# Fitting a helical minibinder to a Shinella cupin

This site poses a problem of mixed chemistry. Its strands and loops set aromatic and aliphatic side chains beside charged ones, so a binder must cover greasy surface without stranding the polar groups it takes away from water. The target is a putative enzyme of the cupin superfamily from an unclassified Shinella, possibly just one domain of it.

Target sequence: MSKSSFHRLHQHGDIVKGMQDIGLSFPDLVLEGNPQEKAHIFYDRPLSQATIGIWESESGTLRFDPYPFDELCIIVEGEVSLVDESGQQDAFKAGDLFIIEKQFRGLWVMPRRLRKFFVELKTA

The starting design, a 64-residue minibinder: MTREEQRALARDLRIRYHARLALFPDGELEAFNRVIDALLAGEADPETEAEARRWYERYEERQQ

Predicted starting complex, target first:
């Protein structure tokens, strides 16, 4: 079967299989809660500069020092608060978009389940 | 590796793979997590260390 050149993305993952449980990506960075993760990758080709997917986490708080990726986040459910080392902070809820850069140091706070589309940028 | 070096390797592997863990076929995620768990505990034997290196190399190959 030939592969389509365009793809609809679904906020709950693959239309048949949903999302895969992936556990904790950063178990040693968890400060609060048990933020178990699920994800589905829609796009990740060997030569592309980006990975595109849907990601979901249960509530919790992580401290990044630093955040490991440049990433576009598109929030579809829940909210996340970012608090940097200077105390500067903001919160993002369903419908919001933001970029987090890989030098970010601080808290990633999810008061309840969070689901987001993401574009993770690879550095050459 | 020292215990501290093992923990650093576990973190580095999780950073490299992150959400891409969702691309693993059945059974591979469990094998990957077993390696991560051993490294975080500071209890990786030489075979486990070699397996960790293979995961690192597999990721590097995808970036080309």
């Amino acid at each position: 079967m030939s592969k389509s050149s365009f793809h609809r993305l679904h906020q709950h993952g693959d239309i048949v299989k949903g999302m895969q449980d992936i556990g904790l990506s950063f178990p040693d960075l968890v400060l609060e809660g048990n933020p178990q993760e699920k994800a589905h990758i829609f796009y990740d080709r060997p030569l592309s500069q980006a990975t595109i997917g849907i990601w979901e986490s249960e509530s919790g708080t992580l401290r990044f020092d630093p955040y490991p990726f440049d990433e576009l986040c598109i929030i579809v459910e829940g909210e996340v608060s970012l608090v940097d080392e200077s105390g500067q902070q903001d919160a993002f809820k369903a419908g919001d978009l933001f970029i987090i850069e890989k030098q970010f140091r601080g808290l990633w706070v999810m008061p309840r389940r969070l689901r987001k589309f993401f574009v993770e940028l690879k550095t050459a | 590796m020292t215990r501290e070096e093992q923990r650093a390797l576990a973190r580095d592997l999780r950073i490299r793979y992150h959400a891409r863990l969702a691309l693993f076929p059945d059974g591979e995620l469990e094998a990957f997590n077993r390696v991560i768990d051993a490294l975080l505990a500071g209890e990786a034997d030489p075979e486990t260390e070699a397996e960790a290196r293979r995961w690192y190399e597999r990721y590097e190959e995808r970036q080309q």

Every structure and outcome here is computed, not measured in an assay. Each trial mutates the binder and compares the result with the current lead, the best design up to that point. The starting design is the first lead, and the model cannot place it on the target with confidence.

## Trial 1: I15D

I15D replaces a branched hydrocarbon in the binder's first helix with a short acid. Without a reliable pose, the isoleucine has no contacts to report. The prediction flags this variant as probably looser than the current lead.

The aspartate version has no settled pose either, so contacts cannot explain the difference. The starting design stays.

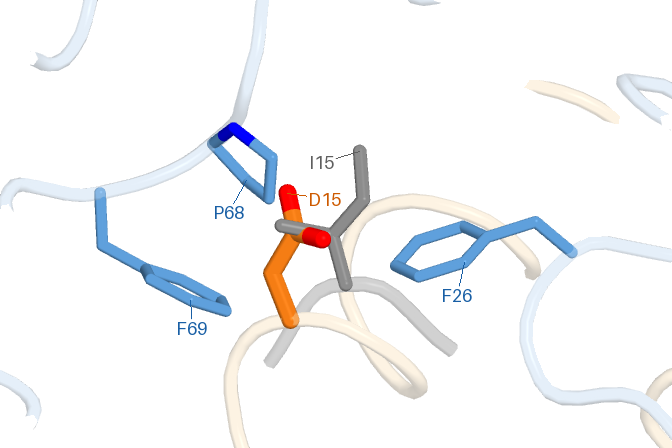
I15D near target F26, P68 and F69, with the old side chain in gray, the new one in orange and target residues in blue. Only one of the repeated predictions is pictured each time, with dashes for its possible hydrogen bonds; the text goes by what most predictions agree on, which may be fewer bonds.

## Trial 2: L23Y, L40V and Q63D

L23Y puts an aromatic ring in the first helix, L40V shortens a side chain in the second, and Q63D adds an acid to the third. None of the old residues has an assignable target partner. Applied to the current lead, the set is predicted to disfavor binding.

The placement remains uncertain, and no one mutation can be blamed. All are dropped.

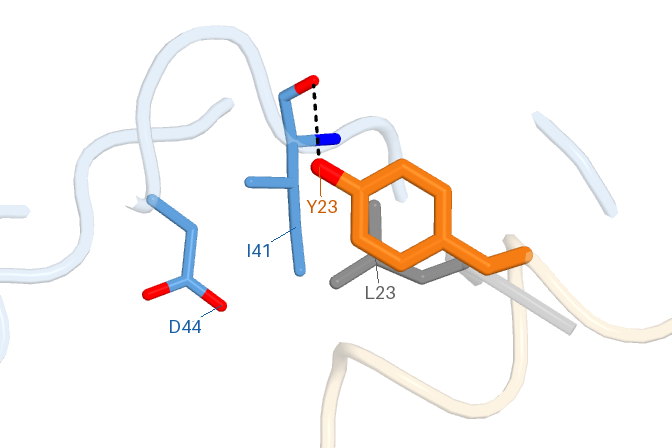
L23Y beside target I41 and D44.

## Trial 3: A19Y

A19Y exchanges a methyl group in the first helix for a phenol ring, again in a lead with no dependable contacts. The computed verdict on this variant is an improved binder.

A defined pose now appears. Binder Y19 lies against target W55, E71, F118 and E120, and hydrogen bonds to E71 and K116. Tyrosine plausibly suits this spot because its ring covers aromatic surface while its hydroxyl satisfies the charged groups alongside. Alanine can do neither. A19Y is carried forward.

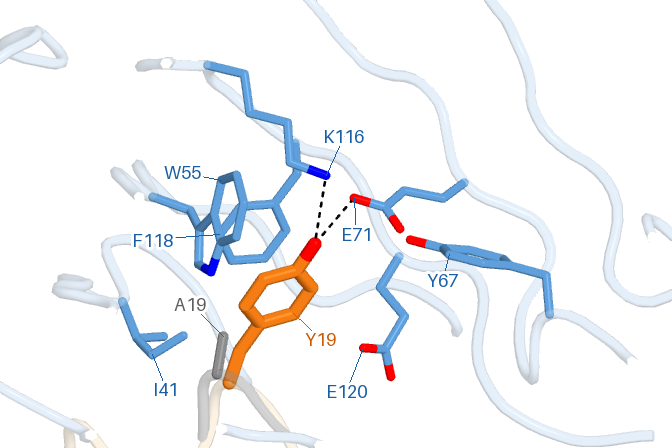
A19Y among target I41, W55, Y67, E71, K116, F118 and E120.

## Trial 4: I15D, L23Q and A38E

These mutations all make the binder more polar. In the first helix, I15 rests on target P68 and F69, and L23 on target I41. A38, in the second helix, has no lasting target contact. The combination is flagged as probably much tighter than the current lead in the model.

Binder D15 keeps P68 but leaves F69, Q23 still meets I41, and E38 finds no steady partner. Binder R14 gives up its packing on target S25 and its hydrogen bonds to the L24 and S25 backbone, and instead forms a salt bridge with D28 and leans on L29. Binder H18 comes to rest against target S25.

The new charge pair may account for some of the gain, but no single mutation can take the credit. I15D alone fared worse in the unplaced starting design, so either its effect depends on context or its companions outweigh it. All three are carried forward.

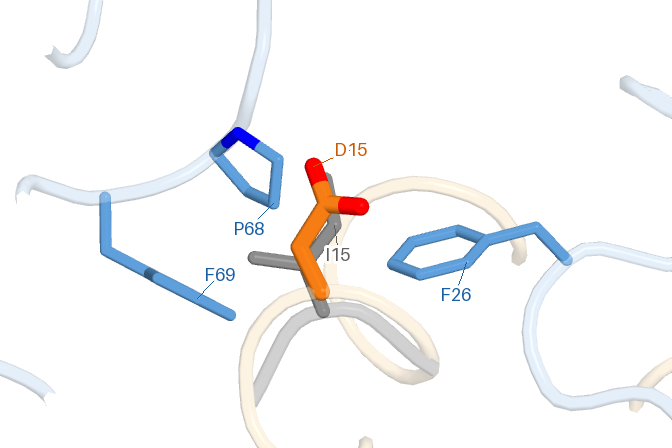
I15D with target F26, P68 and F69.

## Trial 5: Y19Q, A22G and F24W

Binder Y19 now touches target I41, W55, F69, E71 and F118, and hydrogen bonds to E71 and K116. A22, further along the helix, sits against target A39, and the backbone of F24, in the following loop, hydrogen bonds to target Q20. Applied to the current lead, Y19Q, A22G and F24W together are predicted to disfavor binding strongly.

The model no longer settles on a pose. Losing the tyrosine ring is a likely cause, given trial 3, but glycine can also destabilize a helix and tryptophan adds bulk. The lead is unchanged.

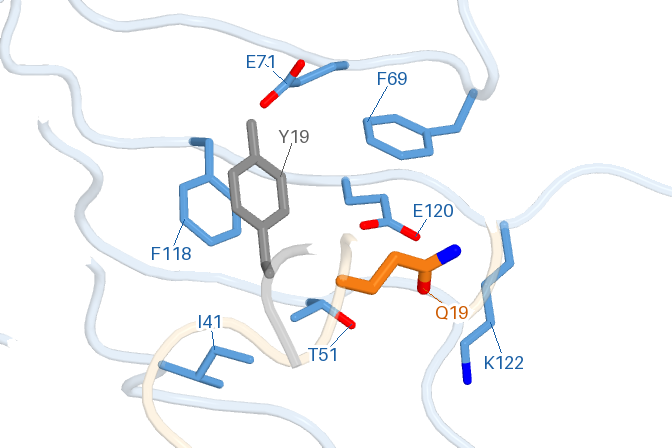
Y19Q, laid onto the earlier design's pose, among target I41, T51, F69, E71, F118, E120 and K122.

## Trial 6: R62F

R62F swaps a positive charge for an aromatic ring in the binder's third helix, where the arginine forms a salt bridge with target D44. The predicted verdict is an impaired binder.

F62 lies against target D44 and P46. Elsewhere, binder R14 gains a hydrogen bond to the target S25 backbone but leaves L29, and the backbone of binder L21 loses its bond to target Q20. A ring beside a carboxylate is probably a poor substitute for a charge partner. R62 stays.

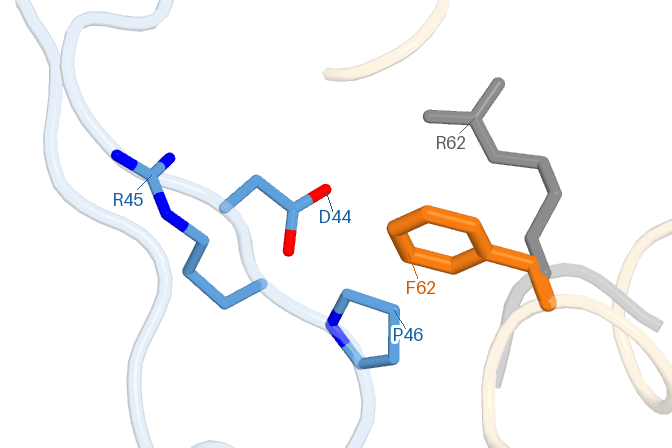
R62F next to target D44, R45 and P46.

## Trial 7: R20A

R20A trims a first-helix arginine to a methyl group. Binder R20 forms salt bridges with target D44 and E120 and a hydrogen bond with T51. The prediction flags the variant as probably far looser than the current lead.

A20 holds no steady contact with the target. Arginine's long side chain ends in a flat, charged group that can engage several oxygens at once, and removing it likely leaves the target's acids poorly compensated. Because this mutation stands alone, it is direct evidence for the position's importance in the model. R20 is retained.

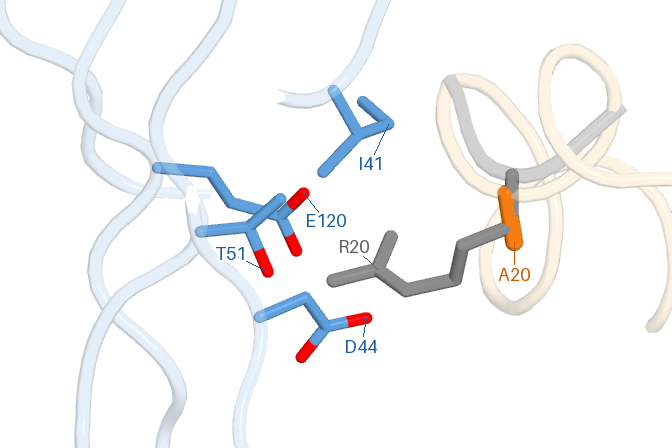
R20A with target I41, D44, T51 and E120.

## Trial 8: R14Y, L21T and Q63F

In the first helix, binder R14 lies on target F26 and L29 and pairs with D28, while L21 touches target I22 and S25 and bonds through its backbone to Q20. In the third helix, Q63 hydrogen bonds to target K122. Applied together, R14Y, L21T and Q63F are expected to weaken binding sharply.

No trustworthy pose remains. The set removes a charge, a hydrophobic side chain and an amide at once, and threonine is less comfortable in a helix than leucine. These possible causes cannot be separated, and none of the mutations is kept.

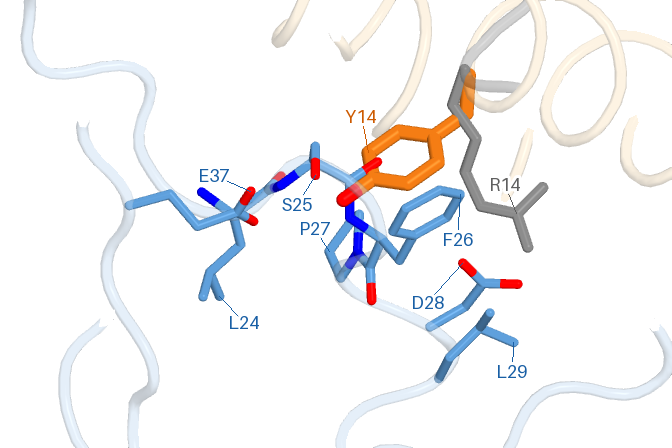
R14Y, laid onto the earlier design's pose, near target L24, S25, F26, P27, D28, L29 and E37.

## Trial 9: N33Q

N33Q lengthens an amide side chain in the binder's second helix by one methylene. The asparagine has no persistent target partner. For this variant, the computed verdict is an improved binder.

Q33 hydrogen bonds to the backbone of target I22. Binder H18 also leaves target S25 and gains a hydrogen bond to E120. The extra length probably lets the same amide chemistry reach a backbone group that asparagine misses, though the H18 shift may contribute. N33Q joins the lead.

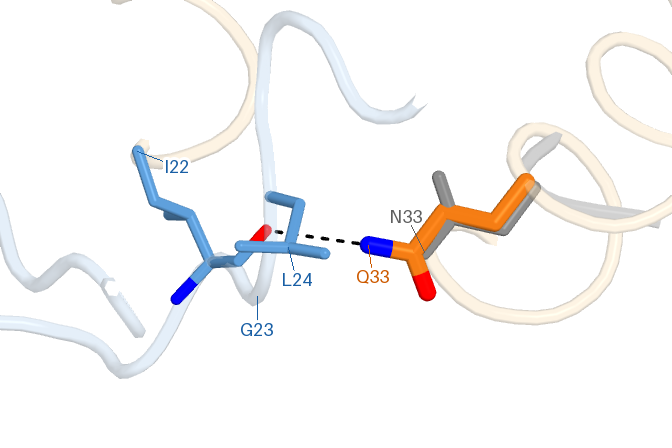
N33Q beside target I22, G23 and L24.

## Trial 10: Q63N

Q63N shortens the third-helix amide that hydrogen bonds to target K122. The model flags it as probably indistinguishable from the current lead.

N63 only grazes K122. Binder H18 trades its bond to target E120 for a hydrogen bond and packing with S25, which binder L21 now touches too. Either the K122 bond near the chain end is worth little, or these rearrangements offset its loss. Q63 stays.

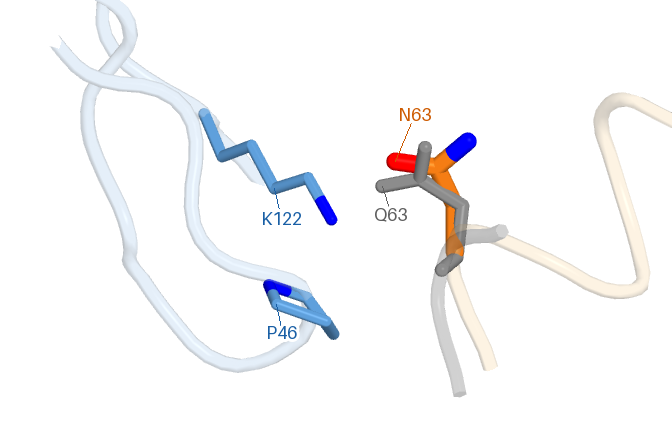
Q63N near target P46 and K122.

## Trial 11: R14Y, Y19I and A22V

All three mutations fall in the first helix. Binder R14 pairs with target D28 and rests on F26 and L29. Y19 meets target W55, F69, E71 and F118, with hydrogen bonds to E71 and K116. A22 touches target A39 and bonds through its backbone to target Q20. Applied to the current lead, the set is predicted to disfavor binding heavily.

The complex loses its defined pose. Tyrosine cannot supply arginine's charge, isoleucine has neither ring nor hydroxyl, and valine is wider than alanine. Any of these could be responsible, and the lead stands.

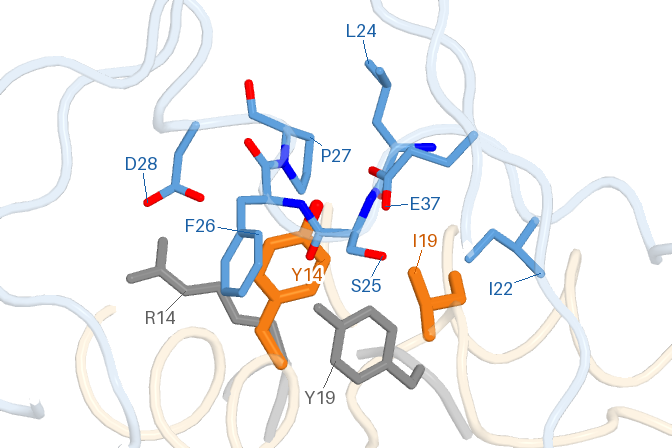
Y19I and R14Y, laid onto the earlier design's pose, with target I22, L24, S25, F26, P27, D28 and E37.

## Trial 12: Y59W

Y59W enlarges an aromatic residue in the binder's third helix that makes no consistent contact with the target. The predicted verdict is an equivalent binder.

W59 does not engage the target either. A larger ring presumably adds nothing when it has no partner within reach, and Y59 remains.

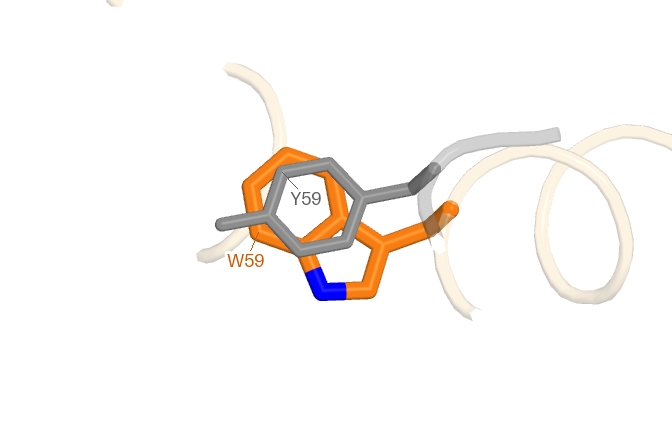
Y59W, with no target residue close enough to draw.

## Trial 13: R16A

R16A removes a positive charge from the first helix, at a position with no stable target partner. The variant is flagged as probably on a par with the current lead in predicted binding.

A16 likewise stays clear of the target, while binder L21 picks up a contact with target S25. The contrast with R20A suggests that an arginine's value here comes from its specific partners more than from the binder's net charge. The lead keeps R16.

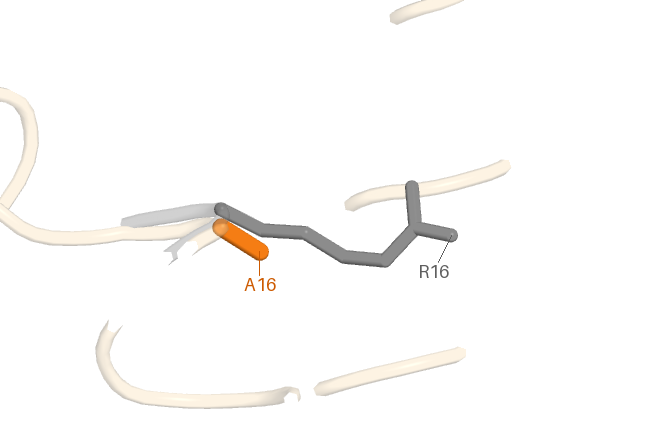
R16A, with no target residue near enough to show.

## Trial 14: W55F

W55F shrinks the binder's own W55, a third-helix residue without a steady target contact. Applied to the current lead, it is predicted to be binding-neutral.

F55 also makes no lasting contact, so either ring seems acceptable away from the interface. The mutation is not adopted.

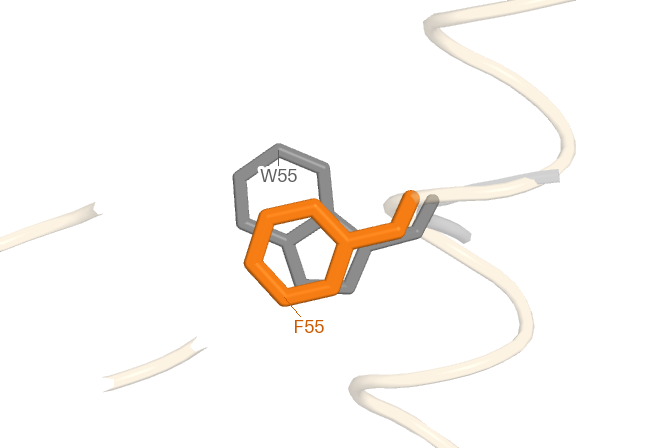
Binder W55F, with no target residue in drawing range.

## Trial 15: A22M

A22M puts a long, flexible, nonpolar side chain in the first helix, where alanine touches target A39 and its backbone hydrogen bonds to target Q20. The computed verdict is a severely impaired binder.

The model cannot position the variant reliably. Binder position 22 probably lies so close to the target's strands that extra bulk pushes the helix away, even when that bulk is hydrophobic. A22 stays.

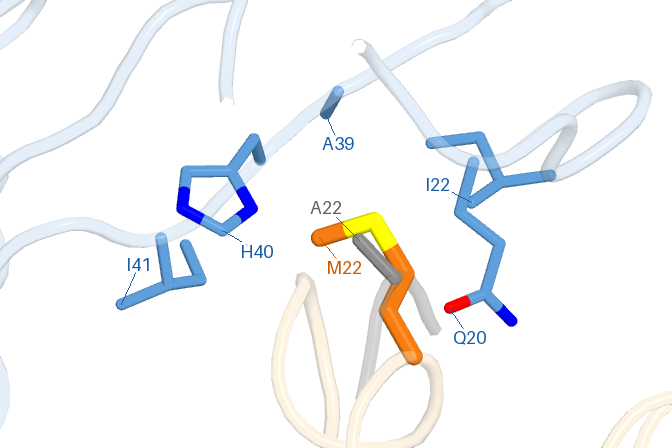
A22M against target Q20, I22, A39, H40 and I41.

## Trial 16: A22E

A22E brings both length and negative charge to the same binder alanine, with its contacts to target A39 and Q20. The prediction flags it as probably much looser than the current lead.

Again there is no dependable pose. Burying a carboxylate may be costly, but since neutral methionine fares similarly, size is the simpler explanation. Valine and glycine also appeared in variants that lost their pose, though with other mutations present. Alanine may be the compromise that fits the gap while supporting the helix, and it is kept.

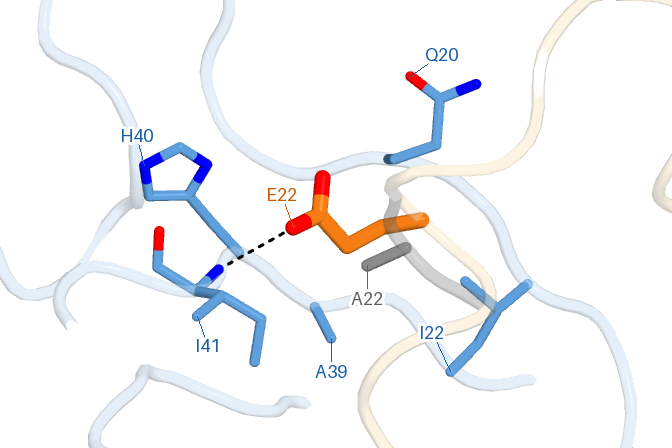
A22E against target Q20, I22, A39, H40 and I41.

## What this target wants from a binder

The best design is the lead from trial 9, carrying I15D, A19Y, L23Q, N33Q and A38E. It has a confidently modelled interface and is predicted to bind far better than the starting design.

Its sequence: MTREEQRALARDLRDRYHYRLAQFPDGELEAFQRVIDELLAGEADPETEAEARRWYERYEERQQ

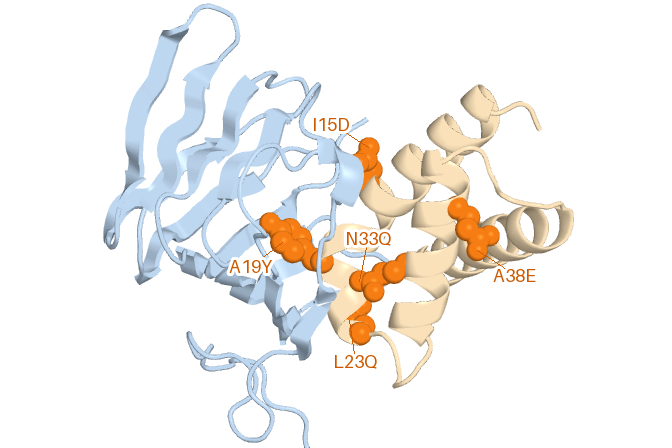
The whole final complex, with the target in pale blue, the binder in pale orange and side chains that differ from the start as orange spheres.

The predictions favor an interface carried mainly by the binder's first helix, with the clearest evidence at positions 19, 20 and 22. They favor tyrosine at 19, its ring against target W55, F69 and F118 and its hydroxyl near E71 and K116. At 20 they favor arginine, pairing with target D44 and E120, and at 22 an alanine small enough to sit against target A39.

Beyond that helix, the model prefers glutamine at binder position 33 to reach the target I22 backbone, and arginine at 62 to pair with target D44. Binder R14, paired with target D28, also looks worth keeping, although it was only replaced alongside other residues. Binder D15, Q23 and E38 are supported only as a group.

The predictions argue against enlarging binder position 22, removing the charges that face target D44 and E120, or giving up Y19. Little is expected from the swaps tried at binder positions 16, 55 and 59, which make no steady target contact, or from shortening the amide at 63.